Student: The target is a Bacillus endospore appendages core domain-containing protein, and the binder is a nanobody.

Target sequence: MREEKHKKSDCDCEKKPIKKPLSPPKPKPTSPTTSPVRDCCPPCDEIEIICTKLCGNLFLDQDVHYLEIWKKELNVKTIVTVSVFNSATSTTFLRVTVYRFGQSSIVFKVPRGNTLSATVEGVTTISVAREEDGVTEGTFCLEICFPFSDKTFFFN

Starting nanobody: QVQLVESGGGLVQAGGSLRLSCAASGSLSGVVEMGWYRQAPGKQRELVAVIMPYDVTDYADSVEGRSTISSDNAKNTVYLQLSSLKPEDTAVYYCNAVKRGPDNPREGRGYWGQGTQVTVSS

Structure prediction before any mutation:
Amino acid sequence: MREEKHKKSDCDCEKKPIKKPLSPPKPKPTSPTTSPVRDCCPPCDEIEIICTKLCGNLFLDQDVHYLEIWKKELNVKTIVTVSVFNSATSTTFLRVTVYRFGQSSIVFKVPRGNTLSATVEGVTTISVAREEDGVTEGTFCLEICFPFSDKTFFFN
Amino acid sequence: QVQLVESGGGLVQAGGSLRLSCAASGSLSGVVEMGWYRQAPGKQRELVAVIMPYDVTDYADSVEGRSTISSDNAKNTVYLQLSSLKPEDTAVYYCNAVKRGPDNPREGRGYWGQGTQVTVSS
């Protein structure tokens, strides 16, 4: 279940129902009964975190040593949780490499019959490779989270 | 497409050191990994060390702490330094390169050298 973490801005002039984080202030006709600070507060930008999940299969046969399972094409920083299952029928470990912008890569090896996972910031590419001749197979799941801001969109 | 030529193997005493070299030539665009594997008689060929983009490396547990893989990109050459050699390190050592396929660029296919024998005497 995705959970939003909205920052409650101290510059919010309007109260959200059930004390929810303030969405971008709407210039609603509010009752002038409240303090002028609430009506005069400038709009606050809000950043939402959007998370999406995907899963797929892995099959590295005699000819395929390496598979790039995810590549960032977004222009924003991402946080990715990668989970890789290596089937018990595989011949060896699956090596998972998580590349990051401006930082060292994270490498971990998934034993046969097991699932290992990592949550990593600033991910640019994720690859999987086998470490012996033979066939390796399994599955992967990713949860990709990134910031989103309404001020980059207009109805035109 | 990719040609790999290993050198530097030979006979060495236990506890000694050896440096293997792998010169790569041909069509090298799209190479995403290079590494060293070894095969002892009666065994499957297994990874020894791999070097990936941005000098990311990984090692087999059996050689961790006594091996170093490195590259000289100007010479298209990958090196494996082995130290504290043991008789169980005796094997044919193969250079490997993984290159993206033309039809499936997110898949990497392996290319191999002819191998160089390393023999560690007790």

How does this design sit on the target?

Tutor: Every structure here, and every gain, loss or tie in binding, is computed rather than measured. Numbering runs sequentially along each chain. The binder's CDR3 loop lies along a target strand, with backbone hydrogen bonds from Gly108 to target His65 and Tyr66, and from Arg106 to target Glu68. CDR2 covers target Arg95, Thr97, Tyr99 and Lys109, while framework residues Arg45 to Leu47 meet the target's acidic Glu131 to Asp133. The best design so far is our reference.

Student: In which direction does Pro53Leu/Glu107Gly push binding?

Tutor: Upward, in the prediction, so this variant becomes the reference. In CDR2, Leu53 rests against target Tyr99 as proline did, perhaps fitting the ring better. In CDR3, Gly107 gives up glutamate's packing against target Val64 and only grazes Tyr66 and Leu67. Binder Tyr37 gains contact with target Glu131, while binder Arg106 loses its salt bridge to Glu68. Neither mutation can be credited alone.

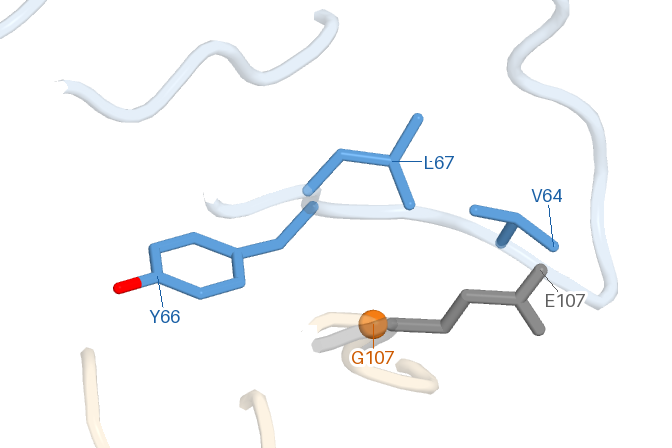
Glu107Gly is shown with the old side chain gray, the new one orange, and target Val64, Tyr66 and Leu67 blue. Each close-up shows one of several predicted models, with close polar atoms joined by dashes; the discussion ignores those that don't recur across predictions.

Student: Is Tyr54Phe/Arg100Trp an upgrade?

Tutor: No, a steep predicted downgrade, with no reliable placement on the target. In the reference, CDR2's Tyr54 leans on target Tyr99, and CDR3's Arg100 forms a salt bridge with target Glu68. Losing that charge seems more disruptive than losing a hydroxyl, but the effects are not separated.

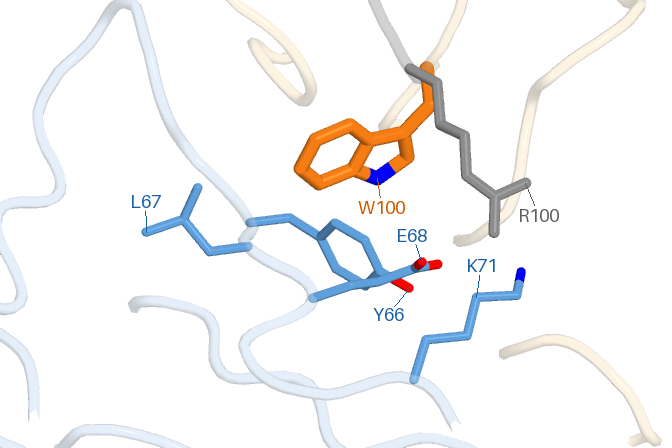
Arg100Trp is overlaid on the reference pose near target Tyr66, Leu67, Glu68 and Lys71.

Student: Is the Asp58Pro/Gly107Ala variant a poorer binder than the reference?

Tutor: Yes, it is modelled as far poorer. Asp58 in CDR2 contacts target Val107 and pairs with Lys109, whereas proline merely brushes target Ser104. Binder Ala107 adds only glancing contacts, and CDR2 loses packing against target Arg95. Proline's rigid backbone may distort CDR2, though the alanine could contribute.

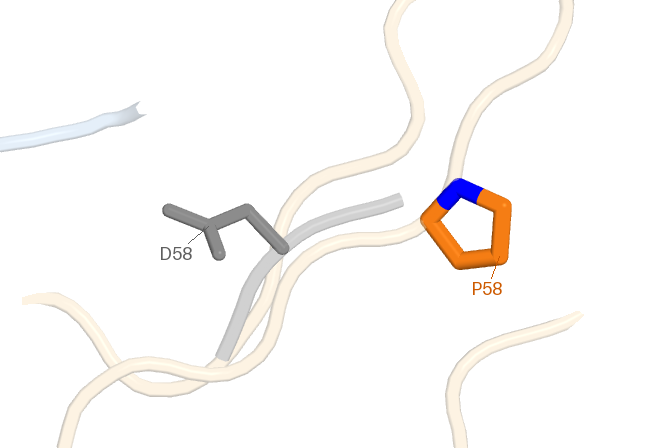
Asp58Pro is shown with the old binder overlaid on the new pose.

Student: Does Leu53Asn favour binding or disfavour it?

Tutor: It strongly disfavours predicted binding. Asparagine hardly reaches target Tyr99, and binder Val50 and Met52 come away from target Arg95. A short, polar side chain probably cannot replace leucine's nonpolar surface against the ring.

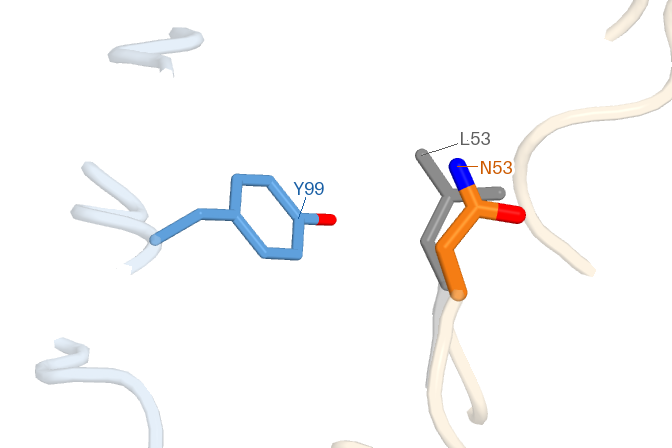
Leu53Asn is shown beside target Tyr99.

Student: In which direction does Leu53Tyr/Gly108Trp push binding?

Tutor: Sharply downward, by the prediction, and no convincing complex emerges. Leu53's packing against target Tyr99 and Gly108's backbone bonds are both at stake. Tryptophan may be too bulky where the two backbones meet, although the tyrosine's share is unknown.

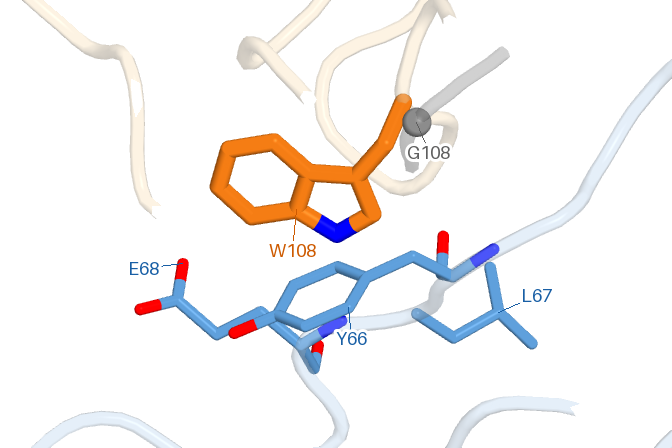
Gly108Trp is shown with target Tyr66, Leu67 and Glu68.

Student: Is Leu53Trp an upgrade?

Tutor: No, a large computed downgrade. Tryptophan still lies against target Tyr99, but packing is lost between binder Glu33 and target Tyr66, and between binder Met52 and target Arg95. The broad, rigid ring may keep its own contact by displacing other parts of the binder.

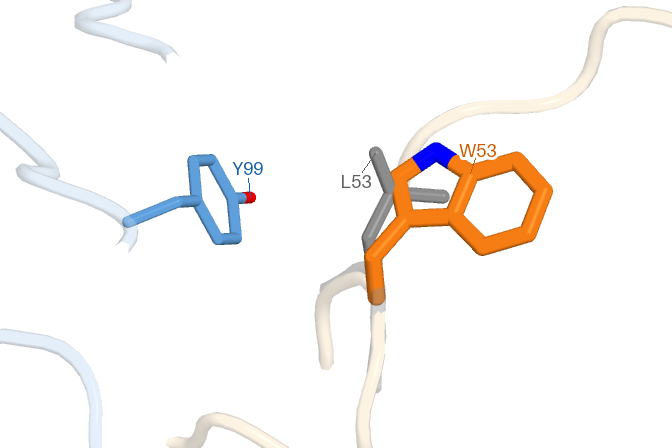
Leu53Trp appears next to target Tyr99.

Student: Is the Tyr54Val/Gly108Leu variant a poorer binder than the reference?

Tutor: Yes, it is expected to be much poorer, and its position on the target is uncertain. Valine removes the ring that meets target Tyr99, while leucine may crowd the backbone pairing with target His65 and Tyr66. Either could be responsible.

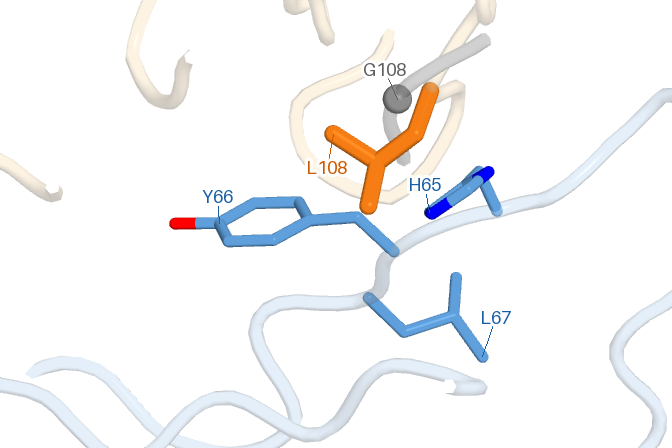
Gly108Leu is overlaid on the reference pose beside target His65, Tyr66 and Leu67.

Student: Does Asn96Gln/Val98Thr favour binding or disfavour it?

Tutor: It heavily disfavours modelled binding, though the contacts hardly explain why. In CDR3, Gln96 skims target His65 as asparagine did, and Thr98 keeps valine's contacts with target His65 and Tyr66. Binder Tyr37 does lose its packing against target Glu131. Possibly a hydroxyl is unwelcome against those two rings, but the threonine is not isolated.

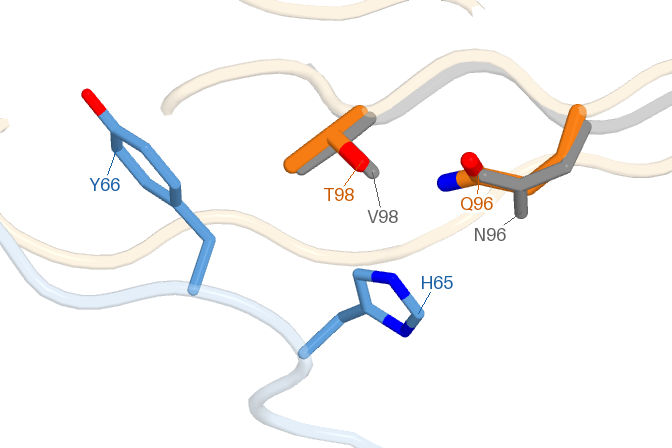
Asn96Gln/Val98Thr is shown with target His65 and Tyr66.

Student: Which way does Arg106Pro/Gly108Glu push binding?

Tutor: Far downward in the prediction, leaving no trustworthy pose. Arg106 packs against target Glu68 and bonds to its backbone; proline has neither the long side chain nor a backbone NH. Glu108 brings bulk and negative charge to an already acidic stretch of the target. Both could disturb the strand pairing.

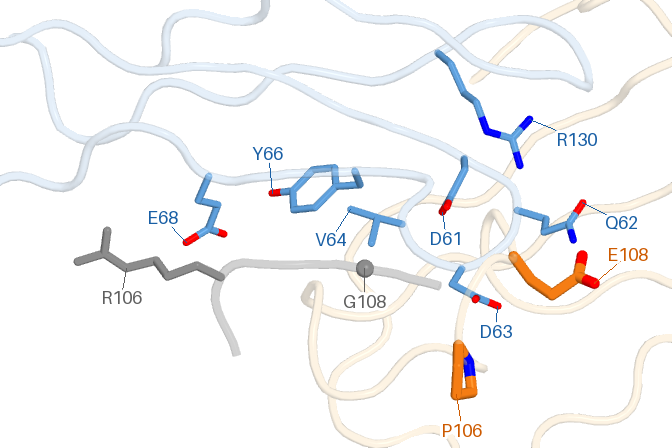
Arg106Pro/Gly108Glu is overlaid on the reference pose near target Asp63, Val64, Tyr66 and Glu68.

Student: Is Asp58Thr/Gly108Ser an upgrade?

Tutor: No, a severe predicted downgrade, without a dependable complex to inspect. Threonine removes the charge that pairs with target Lys109, and serine adds a side chain where the binder hugs target His65 and Tyr66. This pair cannot tell us which matters more.

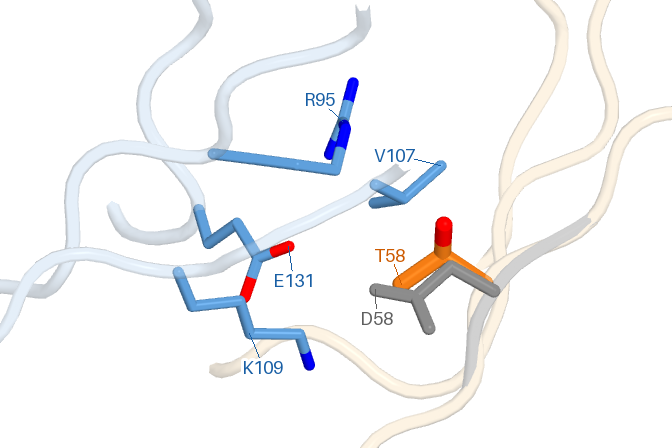
Asp58Thr is overlaid on the reference pose among target Arg95, Val107, Lys109 and Glu131.

Student: Is the Asp58Ser variant a poorer binder than the reference?

Tutor: No, it is predicted to bind better and becomes the reference. Aspartate forms a salt bridge with target Lys109 but also sits near the negative Glu131. Serine only lightly touches these and target Arg95 and Val107, and binder Arg106 regains its salt bridge to target Glu68. Relief from repulsion plausibly outweighs the lost pairing, so judge a salt bridge together with its neighbouring charges.

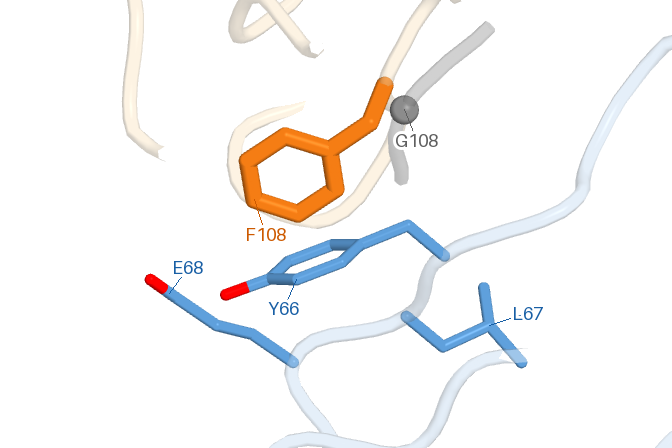
Gly108Phe is shown with target Tyr66, Leu67 and Glu68.

Student: Before Asp58Ser is adopted, the order includes Leu53Tyr/Gly108Phe, made from the reference that still has Asp58. Does it favour binding or disfavour it?

Tutor: It greatly disfavours predicted binding and yields no credible pose. Rings replace both the leucine against target Tyr99 and the glycine paired with target His65 and Tyr66, and either may crowd its site. Asp58Ser is the mutation carried forward.

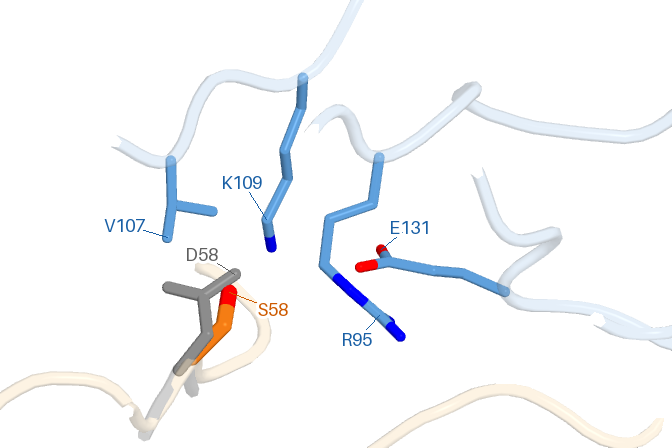
Asp58Ser is shown among target Arg95, Val107, Lys109 and Glu131.

Student: In which direction does Gly108Ala push binding?

Tutor: Steeply downward, as computed. Alanine keeps the backbone bonds and even adds packing against target Tyr66. Yet binder Tyr37 loses its hydrogen bond to target His65 and its contact with Glu131, and binder Arg45 loses its backbone bond to target Asp133. One methyl group seems enough to shift the framework, which fits the poor showing of every variant replacing this glycine.

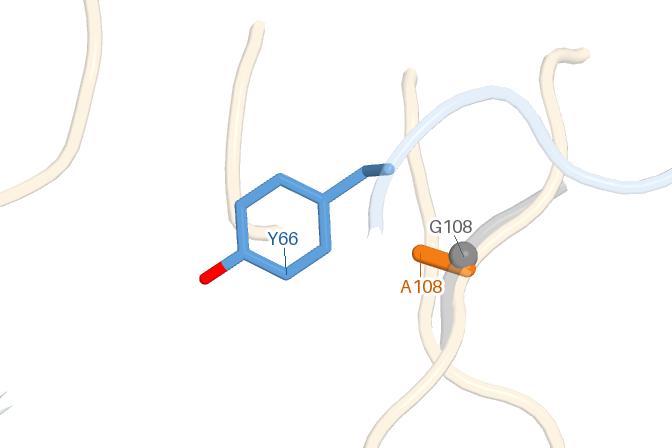
Gly108Ala is shown beside target Tyr66.

Student: Is Asn96Gln/Arg106Asn an upgrade?

Tutor: No, a major predicted downgrade. Gln96 gains a hydrogen bond to target His65, but Asn106 keeps only the backbone pairing with target Glu68, losing arginine's packing and salt bridge. Binder Arg45 and Leu47 also lose their backbone bonds to target Asp133 and Glu131. The missing charge may matter, though Asn96Gln has now appeared in two poor variants.

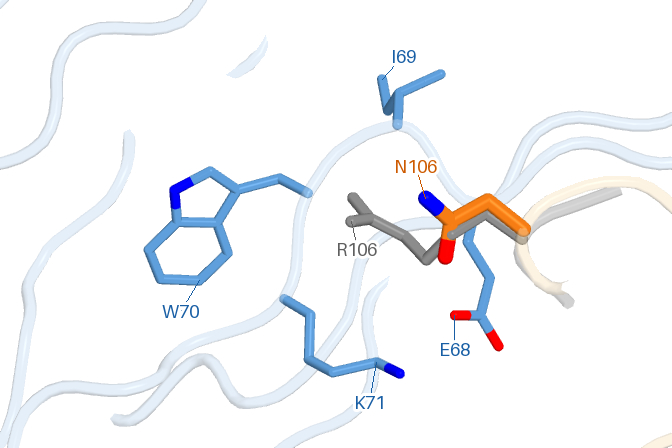
Arg106Asn is shown with target Glu68, Ile69, Trp70 and Lys71.

Student: Is the Leu53Arg variant a poorer binder than the reference?

Tutor: No, it is modelled as about equivalent, and Leu53 stays. Arginine also rests on target Tyr99, and binder Arg109 gains a salt bridge to target Asp63. Arginine's flexible hydrocarbon stem may stand in for leucine, offering more reach than asparagine without tryptophan's rigid bulk.

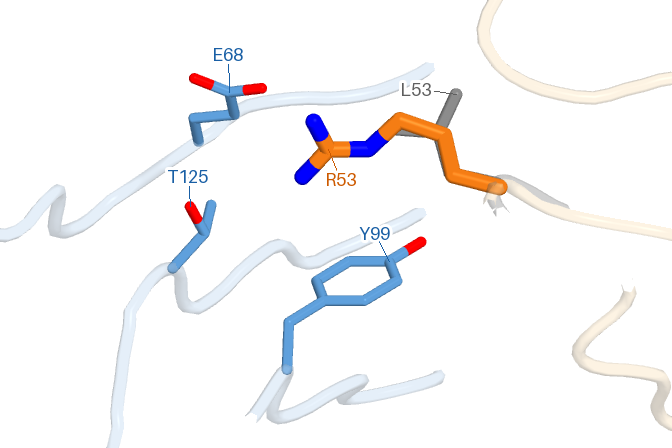
Leu53Arg is shown with target Glu68, Tyr99 and Thr125.

Student: Does Gly101Asn/Gly107Glu favour binding or disfavour it?

Tutor: It favours predicted binding, and both mutations enter the reference. Glu107 restores the starting residue and its packing against target Val64, although binder Arg106 loses a hydrogen bond to the backbone of target Glu68. Position 101 in CDR3 has no lasting target contact before or after. Asparagine might steady the loop, or the restored packing might help; the two are not separated.

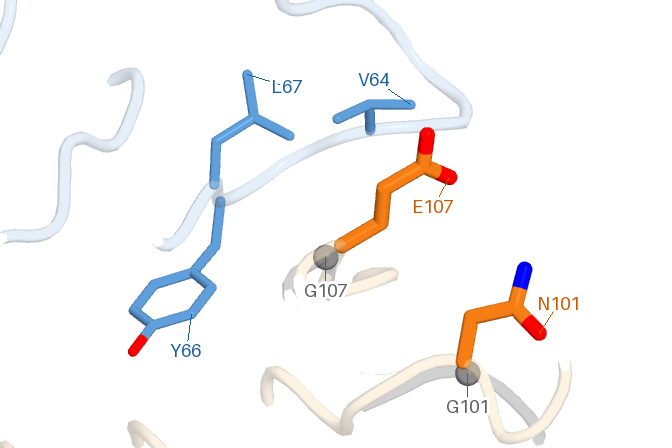
Gly101Asn/Gly107Glu is shown with target Val64, Tyr66 and Leu67.

Student: In which direction does Arg100Asn push binding?

Tutor: Far downward, according to the prediction. The salt bridge to target Glu68 disappears, and asparagine finds no stable partner. Framework Tyr37, Arg45 and Leu47 also lose hydrogen bonds to target Arg130, Asp133 and Glu131. Arginine's reach and charge appear to help seat the whole binder.

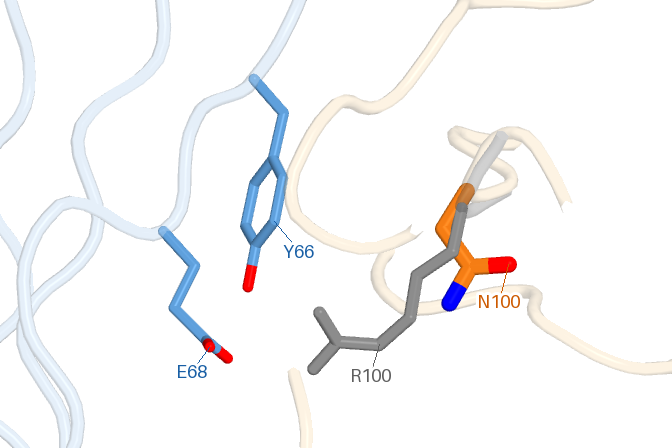
Arg100Asn is shown near target Tyr66 and Glu68.

Student: Which design comes out best overall?

Tutor: The one carrying Pro53Leu/Asp58Ser/Gly101Asn, with position 107 back at glutamate. It is predicted to bind far better than the start, and its interface is modelled with confidence.

Final nanobody: QVQLVESGGGLVQAGGSLRLSCAASGSLSGVVEMGWYRQAPGKQRELVAVIMLYDVTSYADSVEGRSTISSDNAKNTVYLQLSSLKPEDTAVYYCNAVKRNPDNPREGRGYWGQGTQVTVSS

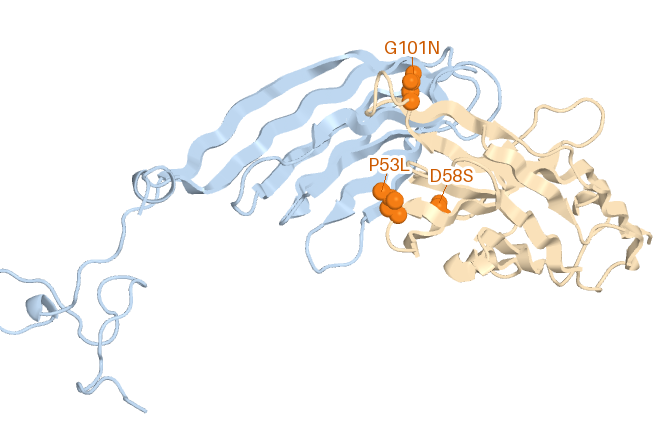
The final complex shows the target in pale blue and the binder in pale orange, with side chains that differ from the start as orange spheres.

Student: What does this target want from a binder?

Tutor: The predictions favour a CDR3 that pairs closely with the backbone of target His65, Tyr66 and Glu68. That calls for glycine at binder position 108 and a long, positive side chain, arginine, at 100 facing Glu68. Binder Arg106 and Val98 also look worth keeping, though they are changed only alongside other mutations.

In CDR2, the predictions favour leucine or arginine at 53 against target Tyr99, and small, neutral serine at 58 among the target's mixed charges. They also favour preserving the hold of framework Tyr37, Arg45 and Leu47 on target Arg130 to Asp133, which loosens in several poor variants. They argue against adding a side chain at 108, a short neutral residue at 100, and either a short polar residue or a very bulky ring at 53.